# Nanobody variants against a MarR family regulator from Kiloniella

The target was a MarR family winged helix-turn-helix transcriptional regulator from Kiloniella.

Target sequence: MPLNPTDVTSCTCAGLRKATRLISQNYDATLKPSGLKATQYTLLATVHKTGALPMKQLASVLGMDRTTLTRNLKPVIHKGFIQNETDTDQRIRLVRITKEGTRALHEATPLWQVAQNRAIEVLGQKNWNSLMLVIDKISSEEE

Starting nanobody, numbered sequentially along the chain: QVQLQESGGGLVQPGGSLRLSCAASGTIRRLNFAGWYRQAPGKERELVASITSSGTTHYAESVEGRFTISRDNVKNTLYLQMNSLKPEDTAMYYCRDIFTDSWGQGTQVTVSS

Modelled complex:
């Protein structure tokens, strides 16, 4: 059954979800020898770069709600790569990468680089640059 | 390469206020995770406040309630409103784009009677 000119093939949301799914599959496949999913690599790399930070701020940086972040943290906490710490004076949960997590991140980084280089090759450098600008705009709540 | 330029420092009396600005240039990409740091004489550089691209903030305990970090994504500019200033706030203040590890040259804030 044909759709109107405003059909779902032009839907921004549907398109981004499909692109995310396909790209994530490629990163996960390339990262498989490391034992990390792409989301877990990103989580470790983010906390490694930022240092310890509150759960609320980490969720914001990653574009996740707290429930999603908590769920994503569980496997890497179980593996000993990330730890939660509570500031006794302020009752703030800080998220920190461990030495074991830093080691796992460094071992996975060459595989991540392969996936990253292939993604840029498939898109082409110009399209990749434009995509990063679009992502920057989407990541901001101001319009 | 992002270039960061701070402004707005100066000499102020205890209890006074200053507003720092940090203009980002040299790239069309927006500041992402950004913050203000300070270094007092003889001390290590420390985080004062940070803000995500969507506006989620965090403050050092020593400044919470007195300082406010904000950003203007259109102007690609970071701000720090500093109220109720104390002599212990005297330091060189630096703007940082955390993920690129880019720093400004700093602006001096001096709080003395």
């Amino acid at each position: 059954m044909p759709l109107n000119p405003t059909d779902v093939t032009s839907c921004t949301c549907a398109g981004l979800r499909k692109a995310t799914r396909l790209i994530s599959q490629n990163y996960d496949a390339t990262l498989k020898p490391s034992g990390l999913k792409a989301t877990q690599y990103t989580l470790l790399a983010t906390v490694h770069k930022t240092g310890a930070l509150p759960m609320k701020q980490l969720a914001s940086v990653l574009g996740m709600d707290r429930t999603t972040l908590t769920r994503n943290l569980k496997p890497v906490i179980h593996k000993g790569f990330i730890q939660n710490e509570t500031d006794t004076d302020q009752r703030i949960r800080l998220v920190r990468i461990t030495k074991e997590g830093t080691r796992a991140l460094h071992e996975a980084t060459p595989l991540w680089q392969v996936a990253q280089n292939r993604a840029i090759e498939v898109l082409g450098q110009k399209n990749w640059n434009s995509l990063m600008l679009v992502i920057d705009k989407i990541s901001s709540e101001e319009e | 390469q992002v270039q960061l330029q701070e402004s707005g420092g100066g000499l102020v009396q205890p209890g006074g206020s200053l507003r720092l600005s940090c203009a980002a240039s040299g790239t069309i990409r927006r500041l992402n995770f950004a913050g203000w740091y300070r270094q007092a004489p003889g001390k290590e550089r420390e985080l004062v406040a940070s803000i995500t691209s969507s506006g989620t903030t965090h403050y050092a305990e020593s400044v919470e309630g007195r300082f406010t970090i904000s950003r203007d994504n259109v102007k690609n500019t970071l701000y720090l409103q500093m109220n109720s200033l104390k002599p212990e706030d005297t330091a060189m203040y630096y703007c940082r784009d955390i993920f690129t590890d880019s720093w400004g040259q700093g602006t001096q804030v001096t709080v003395s009677s």

All structures here were modeled, so every effect on binding is a prediction rather than a measurement.

## 1. H58Y

H58Y reduced predicted binding relative to the starting design, which stayed the reference. The binder's His58, in CDR2, had rested against Pro54 in a target loop. With the larger tyrosine, the complex could not be modeled reliably, so no new contacts were available to explain the decline.

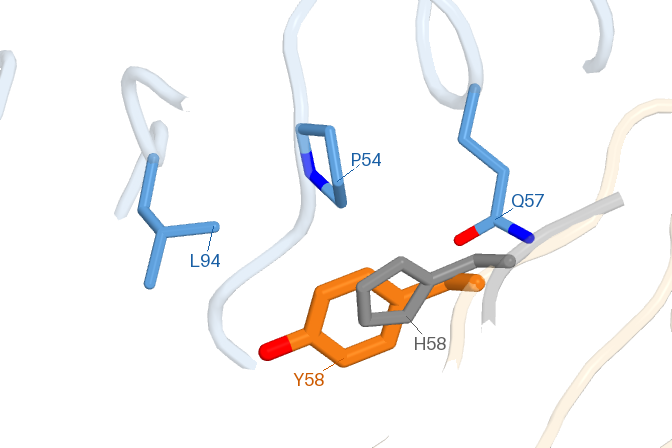
H58Y near the target's Pro54, Gln57 and Leu94, with the old side chain gray, the new one orange and target residues blue. In every panel, a dashed line is a polar contact in that particular model; the discussion ignores those that don't recur across predictions.

## 2. T56V and I98M

Computed binding went up with T56V and I98M, and this variant became the reference. In CDR2, Thr56 had lain against the target's Lys56, Gln57 and Ser60. Valine, similar in shape but nonpolar, kept those contacts and a backbone hydrogen bond to Gln57, while losing a hydrogen bond to Ser60.

In CDR3, Ile98 had leaned on the target's Thr50, whereas methionine only grazed Lys49 and Thr50. The binder's His58 also gained contact with Gln57, and its Ser53 lost a hydrogen bond to the target's Ser139 backbone. These contacts did not clearly explain the gain, and neither replacement could be credited alone.

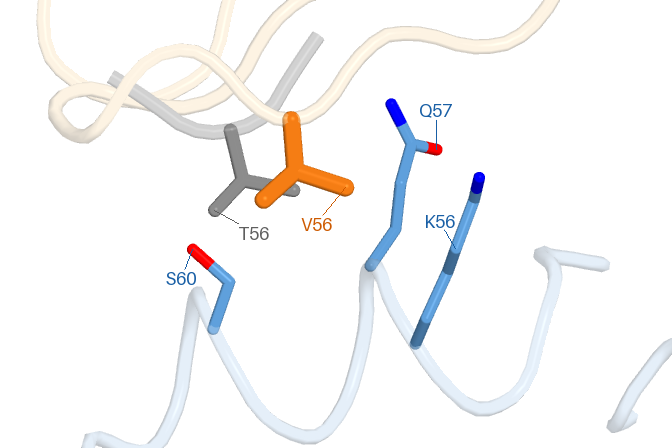
T56V beside the target's Lys56, Gln57 and Ser60.

## 3. F33Y and T52A

The calculation strongly disfavored F33Y with T52A, and the reference was kept. Phe33, in CDR1, had covered the target's Thr50, Leu53, Gln57 and Val61. Thr52, in CDR2, had touched Gln57, Ser60 and Val61 and hydrogen-bonded to Ser60. The variant had no dependable binding arrangement. Adding a hydroxyl at a largely nonpolar patch, removing the one that bonded to Ser60, or both may have been responsible.

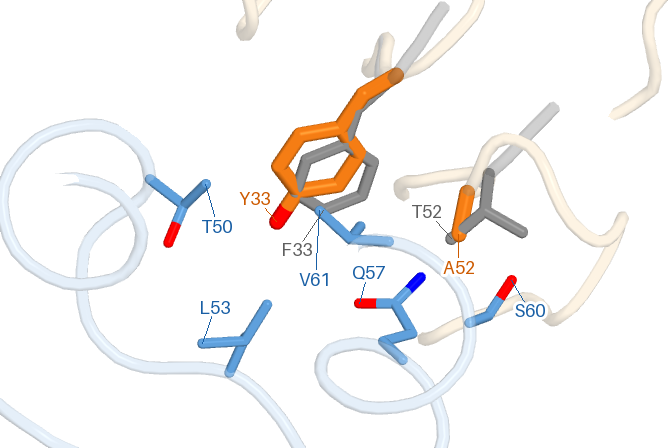
F33Y and T52A laid onto the earlier design's pose, with the target's Thr50, Leu53, Gln57, Ser60 and Val61.

## 4. T52F and V56G

T52F with V56G was predicted to be very harmful and was dropped. Both CDR2 residues had sat against the target helix bearing Gln57 and Ser60, and their replacements left the binder's placement uncertain. Phenylalanine could not reproduce threonine's hydrogen bond and may have been too bulky. Glycine removed valine's contact surface and probably loosened the backbone.

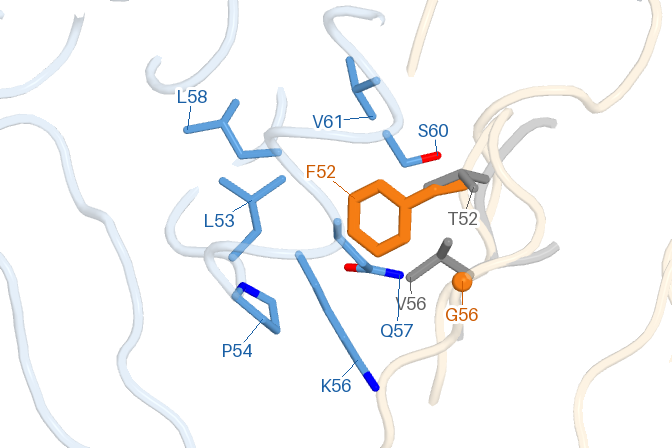
T52F and V56G overlaid on the earlier design's pose, near the target's Lys56, Gln57, Ser60 and Val61.

## 5. R29P and R96D

With R29P and R96D, computed binding fell sharply, leaving the reference in place. Arg29, in CDR1, had formed a salt bridge with the target's Asp136, while Arg96, in CDR3, had brushed Lys49 and Thr50. No trustworthy complex emerged. Proline could not form that salt bridge and restricts backbone shape, while aspartate reversed a charge, so either was a plausible cause.

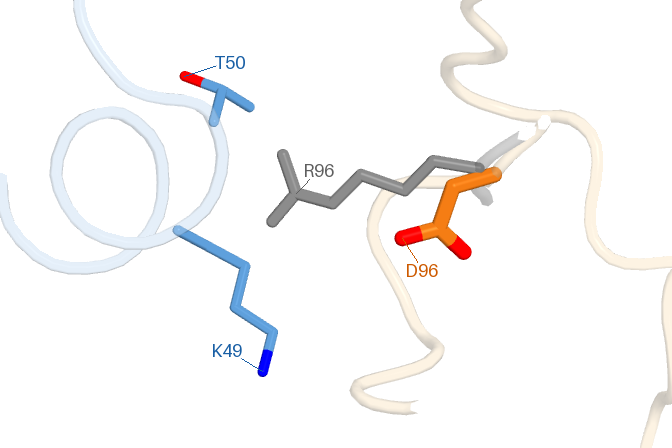
R96D superimposed on the earlier design's pose, beside the target's Lys49 and Thr50.

## 6. F99L

F99L improved predicted binding and was carried forward. The CDR3 phenylalanine had contacted the target's Thr50 and Val61, and leucine held on to Val61 alone. Because this was a single replacement, the gain belonged to it, even though a contact was lost. A smaller, more flexible hydrophobic side chain may have fitted more easily against these helical residues.

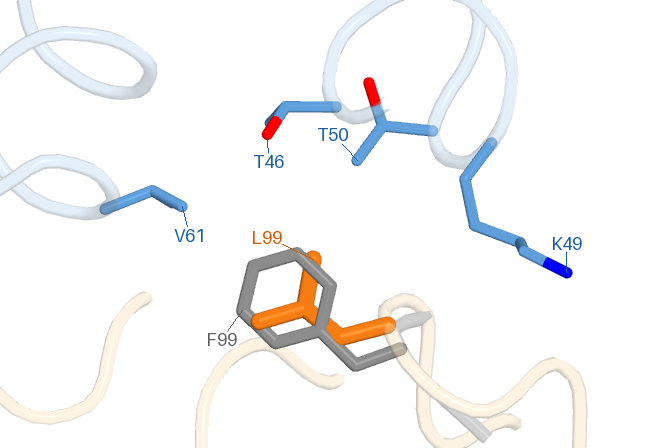
F99L among the target's Thr46, Lys49, Thr50 and Val61.

## 7. R96D and L99Y

Combining R96D with L99Y greatly reduced predicted binding, so neither was adopted. In the reference, the binder's Arg96 hydrogen-bonded to the backbone of the target's Lys49, and its Leu99 met Val61. The variant could not be positioned with confidence.

Aspartate might seem a good neighbor for lysine, but it cannot stand in for arginine as a donor to a backbone carbonyl. Tyrosine also restored the bulk that leucine had removed. Either change could have contributed.

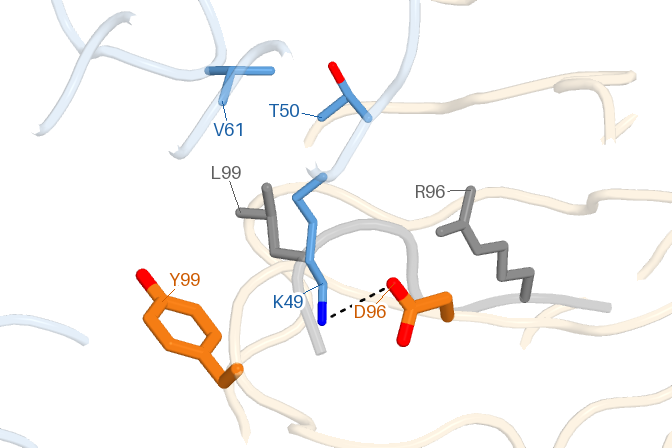
R96D and L99Y near the target's Lys49, Thr50 and Val61.

## 8. F33L and H58Y

F33L together with H58Y was favored by the calculation and gave a new reference. The binder's Leu33 kept phenylalanine's contacts with the target's Thr50, Leu53 and Val61, but not Gln57. Its Tyr58 kept Pro54, also left Gln57, and reached Ile92 and Leu94 on a target strand, nonpolar partners well suited to an aromatic ring.

Elsewhere in the binder, Asn32 gained contact with Val61 and a hydrogen bond to its backbone, and Met98 settled against Thr50. H58Y had been disfavored in the starting design, so its effect may have depended on F33L or the earlier replacements. Alternatively, F33L may have supplied the gain.

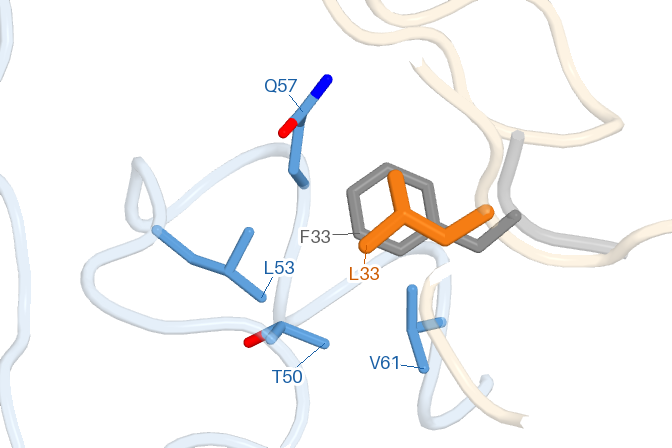
F33L with the target's Thr50, Leu53, Gln57 and Val61.

## 9. N32K and T52F

Predicted binding dropped steeply with N32K and T52F, and the reference stood. The binder's Asn32, in CDR1, had hydrogen-bonded to the target's Val61 backbone, and its Thr52 to Ser60. The modeled complex was too uncertain to reveal new contacts. Every variant that removed Thr52 fared badly, suggesting a need for a small hydroxyl-bearing residue, although each also carried a second replacement.

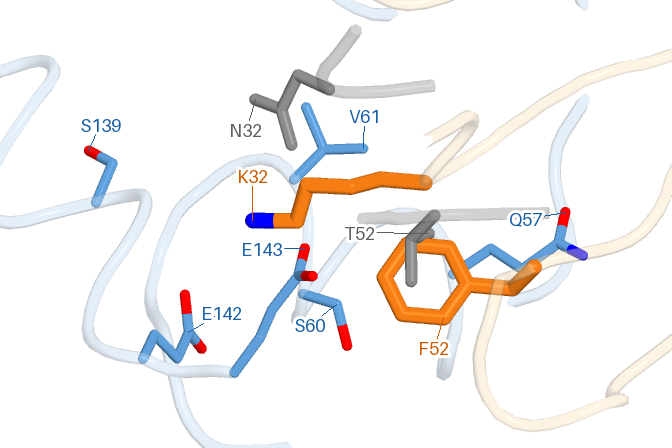
N32K and T52F with target residues including Gln57, Ser60, Val61 and Glu143.

## 10. I28L and N32L

The CDR1 pair I28L and N32L was predicted to be helpful and joined the reference. Leu28 lay against the target's Leu133, as isoleucine had, preserving a hydrophobic pairing. Leu32 lost asparagine's hydrogen bond and only skimmed the target's Val61, while the binder's Leu33 lost contact with Leu53. The contacts did not account for the improvement, but they suggested that the Asn32 hydrogen bond was dispensable.

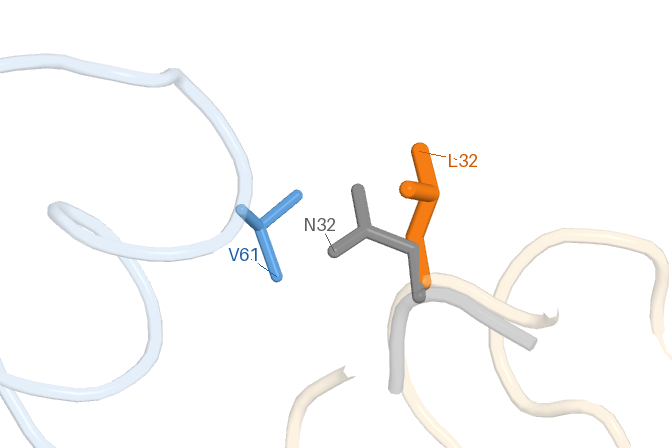
N32L next to the target's Val61.

## 11. L28E and Y58S

Computed binding went down with L28E and Y58S, which were discarded. The charged Glu28 scarcely reached the target's Leu133. The short Ser58 lost tyrosine's contacts with Ile92 and Leu94 and only brushed Pro54 and Gln57.

The binder's Arg29 regained its salt bridge to Asp136, its Leu33 met Leu53, and its Val56 met Ser60. These gains apparently did not offset the weakening of two hydrophobic contact sites.

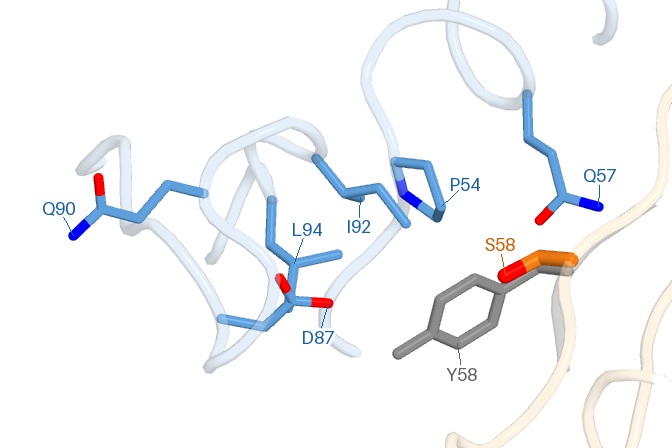
Y58S with target residues including Pro54, Gln57, Ile92 and Leu94.

## 12. L99R

L99R alone was strongly disfavored by the calculation, so leucine stayed. The binder's Leu99 had by now only lightly touched the target's Thr46, Lys49, Thr50 and Val61, and arginine grazed just Lys49 and Thr50. The binder's Leu33 regained Leu53, but its Arg29 no longer lay against Met132, Leu133 and Asp136. A long, positive side chain beside Lys49 may have shifted the whole binder, so even a lightly engaged position could matter.

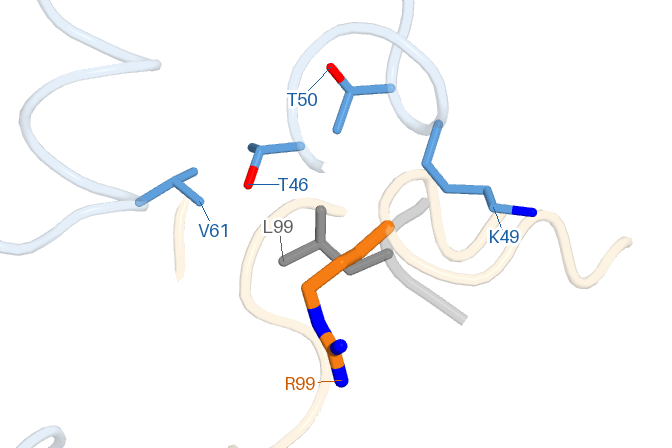
L99R near the target's Thr46, Lys49, Thr50 and Val61.

## 13. R29Y and I51Q

R29Y with I51Q lowered computed binding substantially and was not kept. The binder's Arg29 had stretched along the target's Met132, Leu133 and Asp136, whereas tyrosine made no consistent contact. In CDR2, Gln51 touched the target's Gln57 as faintly as isoleucine had. The binder's Tyr58 lost Leu94, though its Leu99 gained Val61. Losing arginine's reach and charge was a likely cost, but a polar residue at 51 could also have disturbed the nanobody's fold.

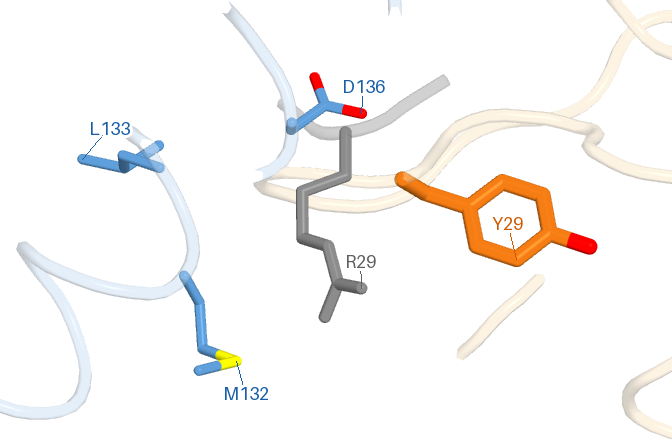
R29Y beside the target's Met132, Leu133 and Asp136.

## 14. I51V

Predicted binding was essentially unchanged by I51V, and the reference retained isoleucine. Both binder residues made only glancing contact with the target's Gln57. Valine preserved the branched, hydrophobic character of the position, and the missing carbon apparently mattered little.

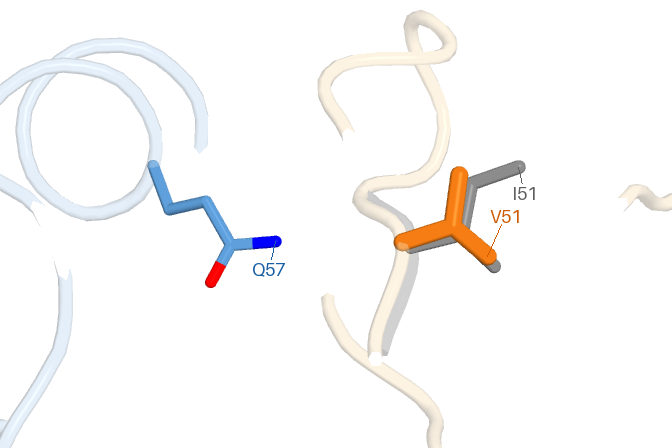
I51V near the target's Gln57.

## 15. R29N and L99N

R29N and L99N together were predicted to be highly harmful, and the reference remained. The binder's Asn29 lost the target's Met132 and Leu133 and hardly reached Asp136, while its Asn99 kept only a faint contact with Lys49. The binder's Arg96 also lost its hydrogen bond to the Lys49 backbone, although its Val56 gained Ser60. Short, polar asparagine seemed to replace neither arginine's reach nor leucine's nonpolar surface, but their effects could not be separated.

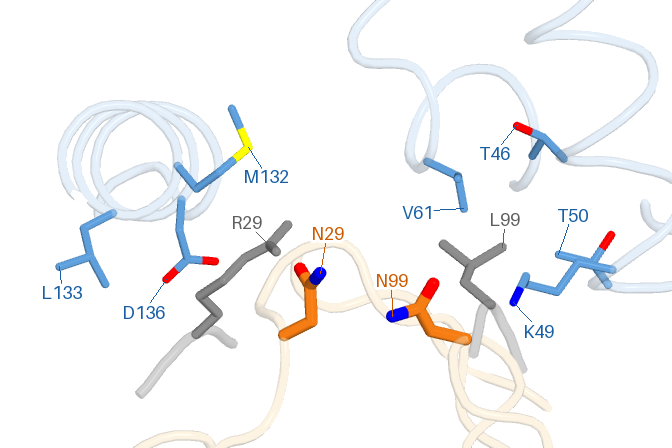
R29N and L99N with target residues including Lys49, Val61, Met132, Leu133 and Asp136.

## 16. R30W and S54A

Predicted binding was reduced by R30W and S54A, and both were set aside. Arg30, in CDR1, had contacted the target's Asp136 and Ser140, made a backbone hydrogen bond to Asp136, and formed a salt bridge with Glu143. Tryptophan held no stable contact.

Ser54, in CDR2, had hydrogen-bonded to the target's Ser60 and touched Glu143, while alanine only skimmed both. The binder's Arg29 also lost Met132 and Leu133. This polar, acidic region appeared to prefer the original charge and hydroxyl.

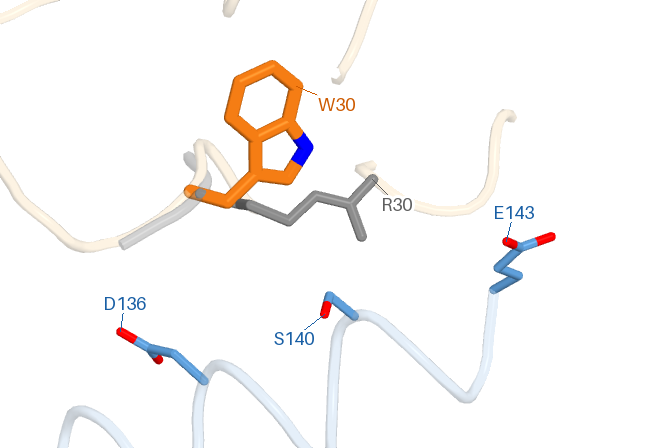
R30W near the target's Asp136, Ser140 and Glu143.

## The final design

The best design was variant 10, carrying I28L, N32L, F33L, T56V, H58Y, I98M and F99L. Its predicted binding was far better than that of the starting nanobody, and its interface was modeled with confidence.

Final sequence: QVQLQESGGGLVQPGGSLRLSCAASGTLRRLLLAGWYRQAPGKERELVASITSSGVTYYAESVEGRFTISRDNVKNTLYLQMNSLKPEDTAMYYCRDMLTDSWGQGTQVTVSS

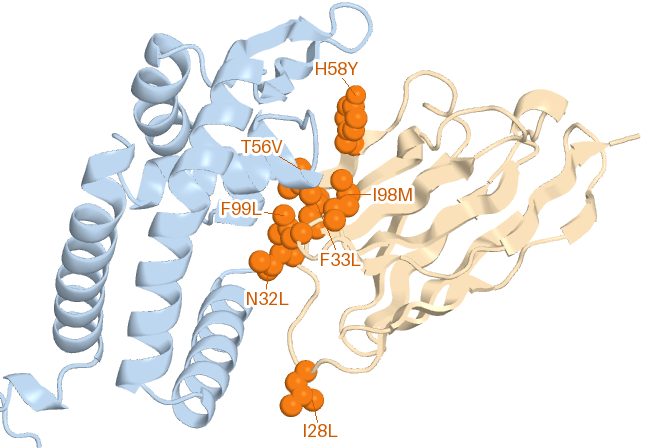
The final complex, with the target pale blue, the binder pale orange and side chains that differ from the start as orange spheres.

## What the predictions favored for this target

In CDR1, the predictions favored hydrophobic Leu28 against the target's Leu133, followed by two arginines: Arg29 along Met132, Leu133 and Asp136, and Arg30 reaching Glu143. Leu33 covered the target's Thr50 and Val61.

In CDR2, small hydroxyl-bearing residues carried the hydrogen bonds: Ser50 to the target's Gln57, Thr52 and Ser54 to Ser60, and Ser53 to Glu143. Val56 supplied a compact surface against the target's Lys56 and Gln57. Tyr58 spanned Pro54, Ile92 and Leu94, but was favored only alongside other replacements.

In CDR3, Arg96 hydrogen-bonded to the target's Lys49 backbone, and Asp101 lay against that lysine. At binder position 99, leucine was preferred to both phenylalanine and arginine.

The clearest replacement to avoid was arginine at 99. Paired replacements also argued, less directly, against removing the binder's arginines at 29, 30 and 96, changing Thr52, or trading its hydrophobic contacts for polar side chains.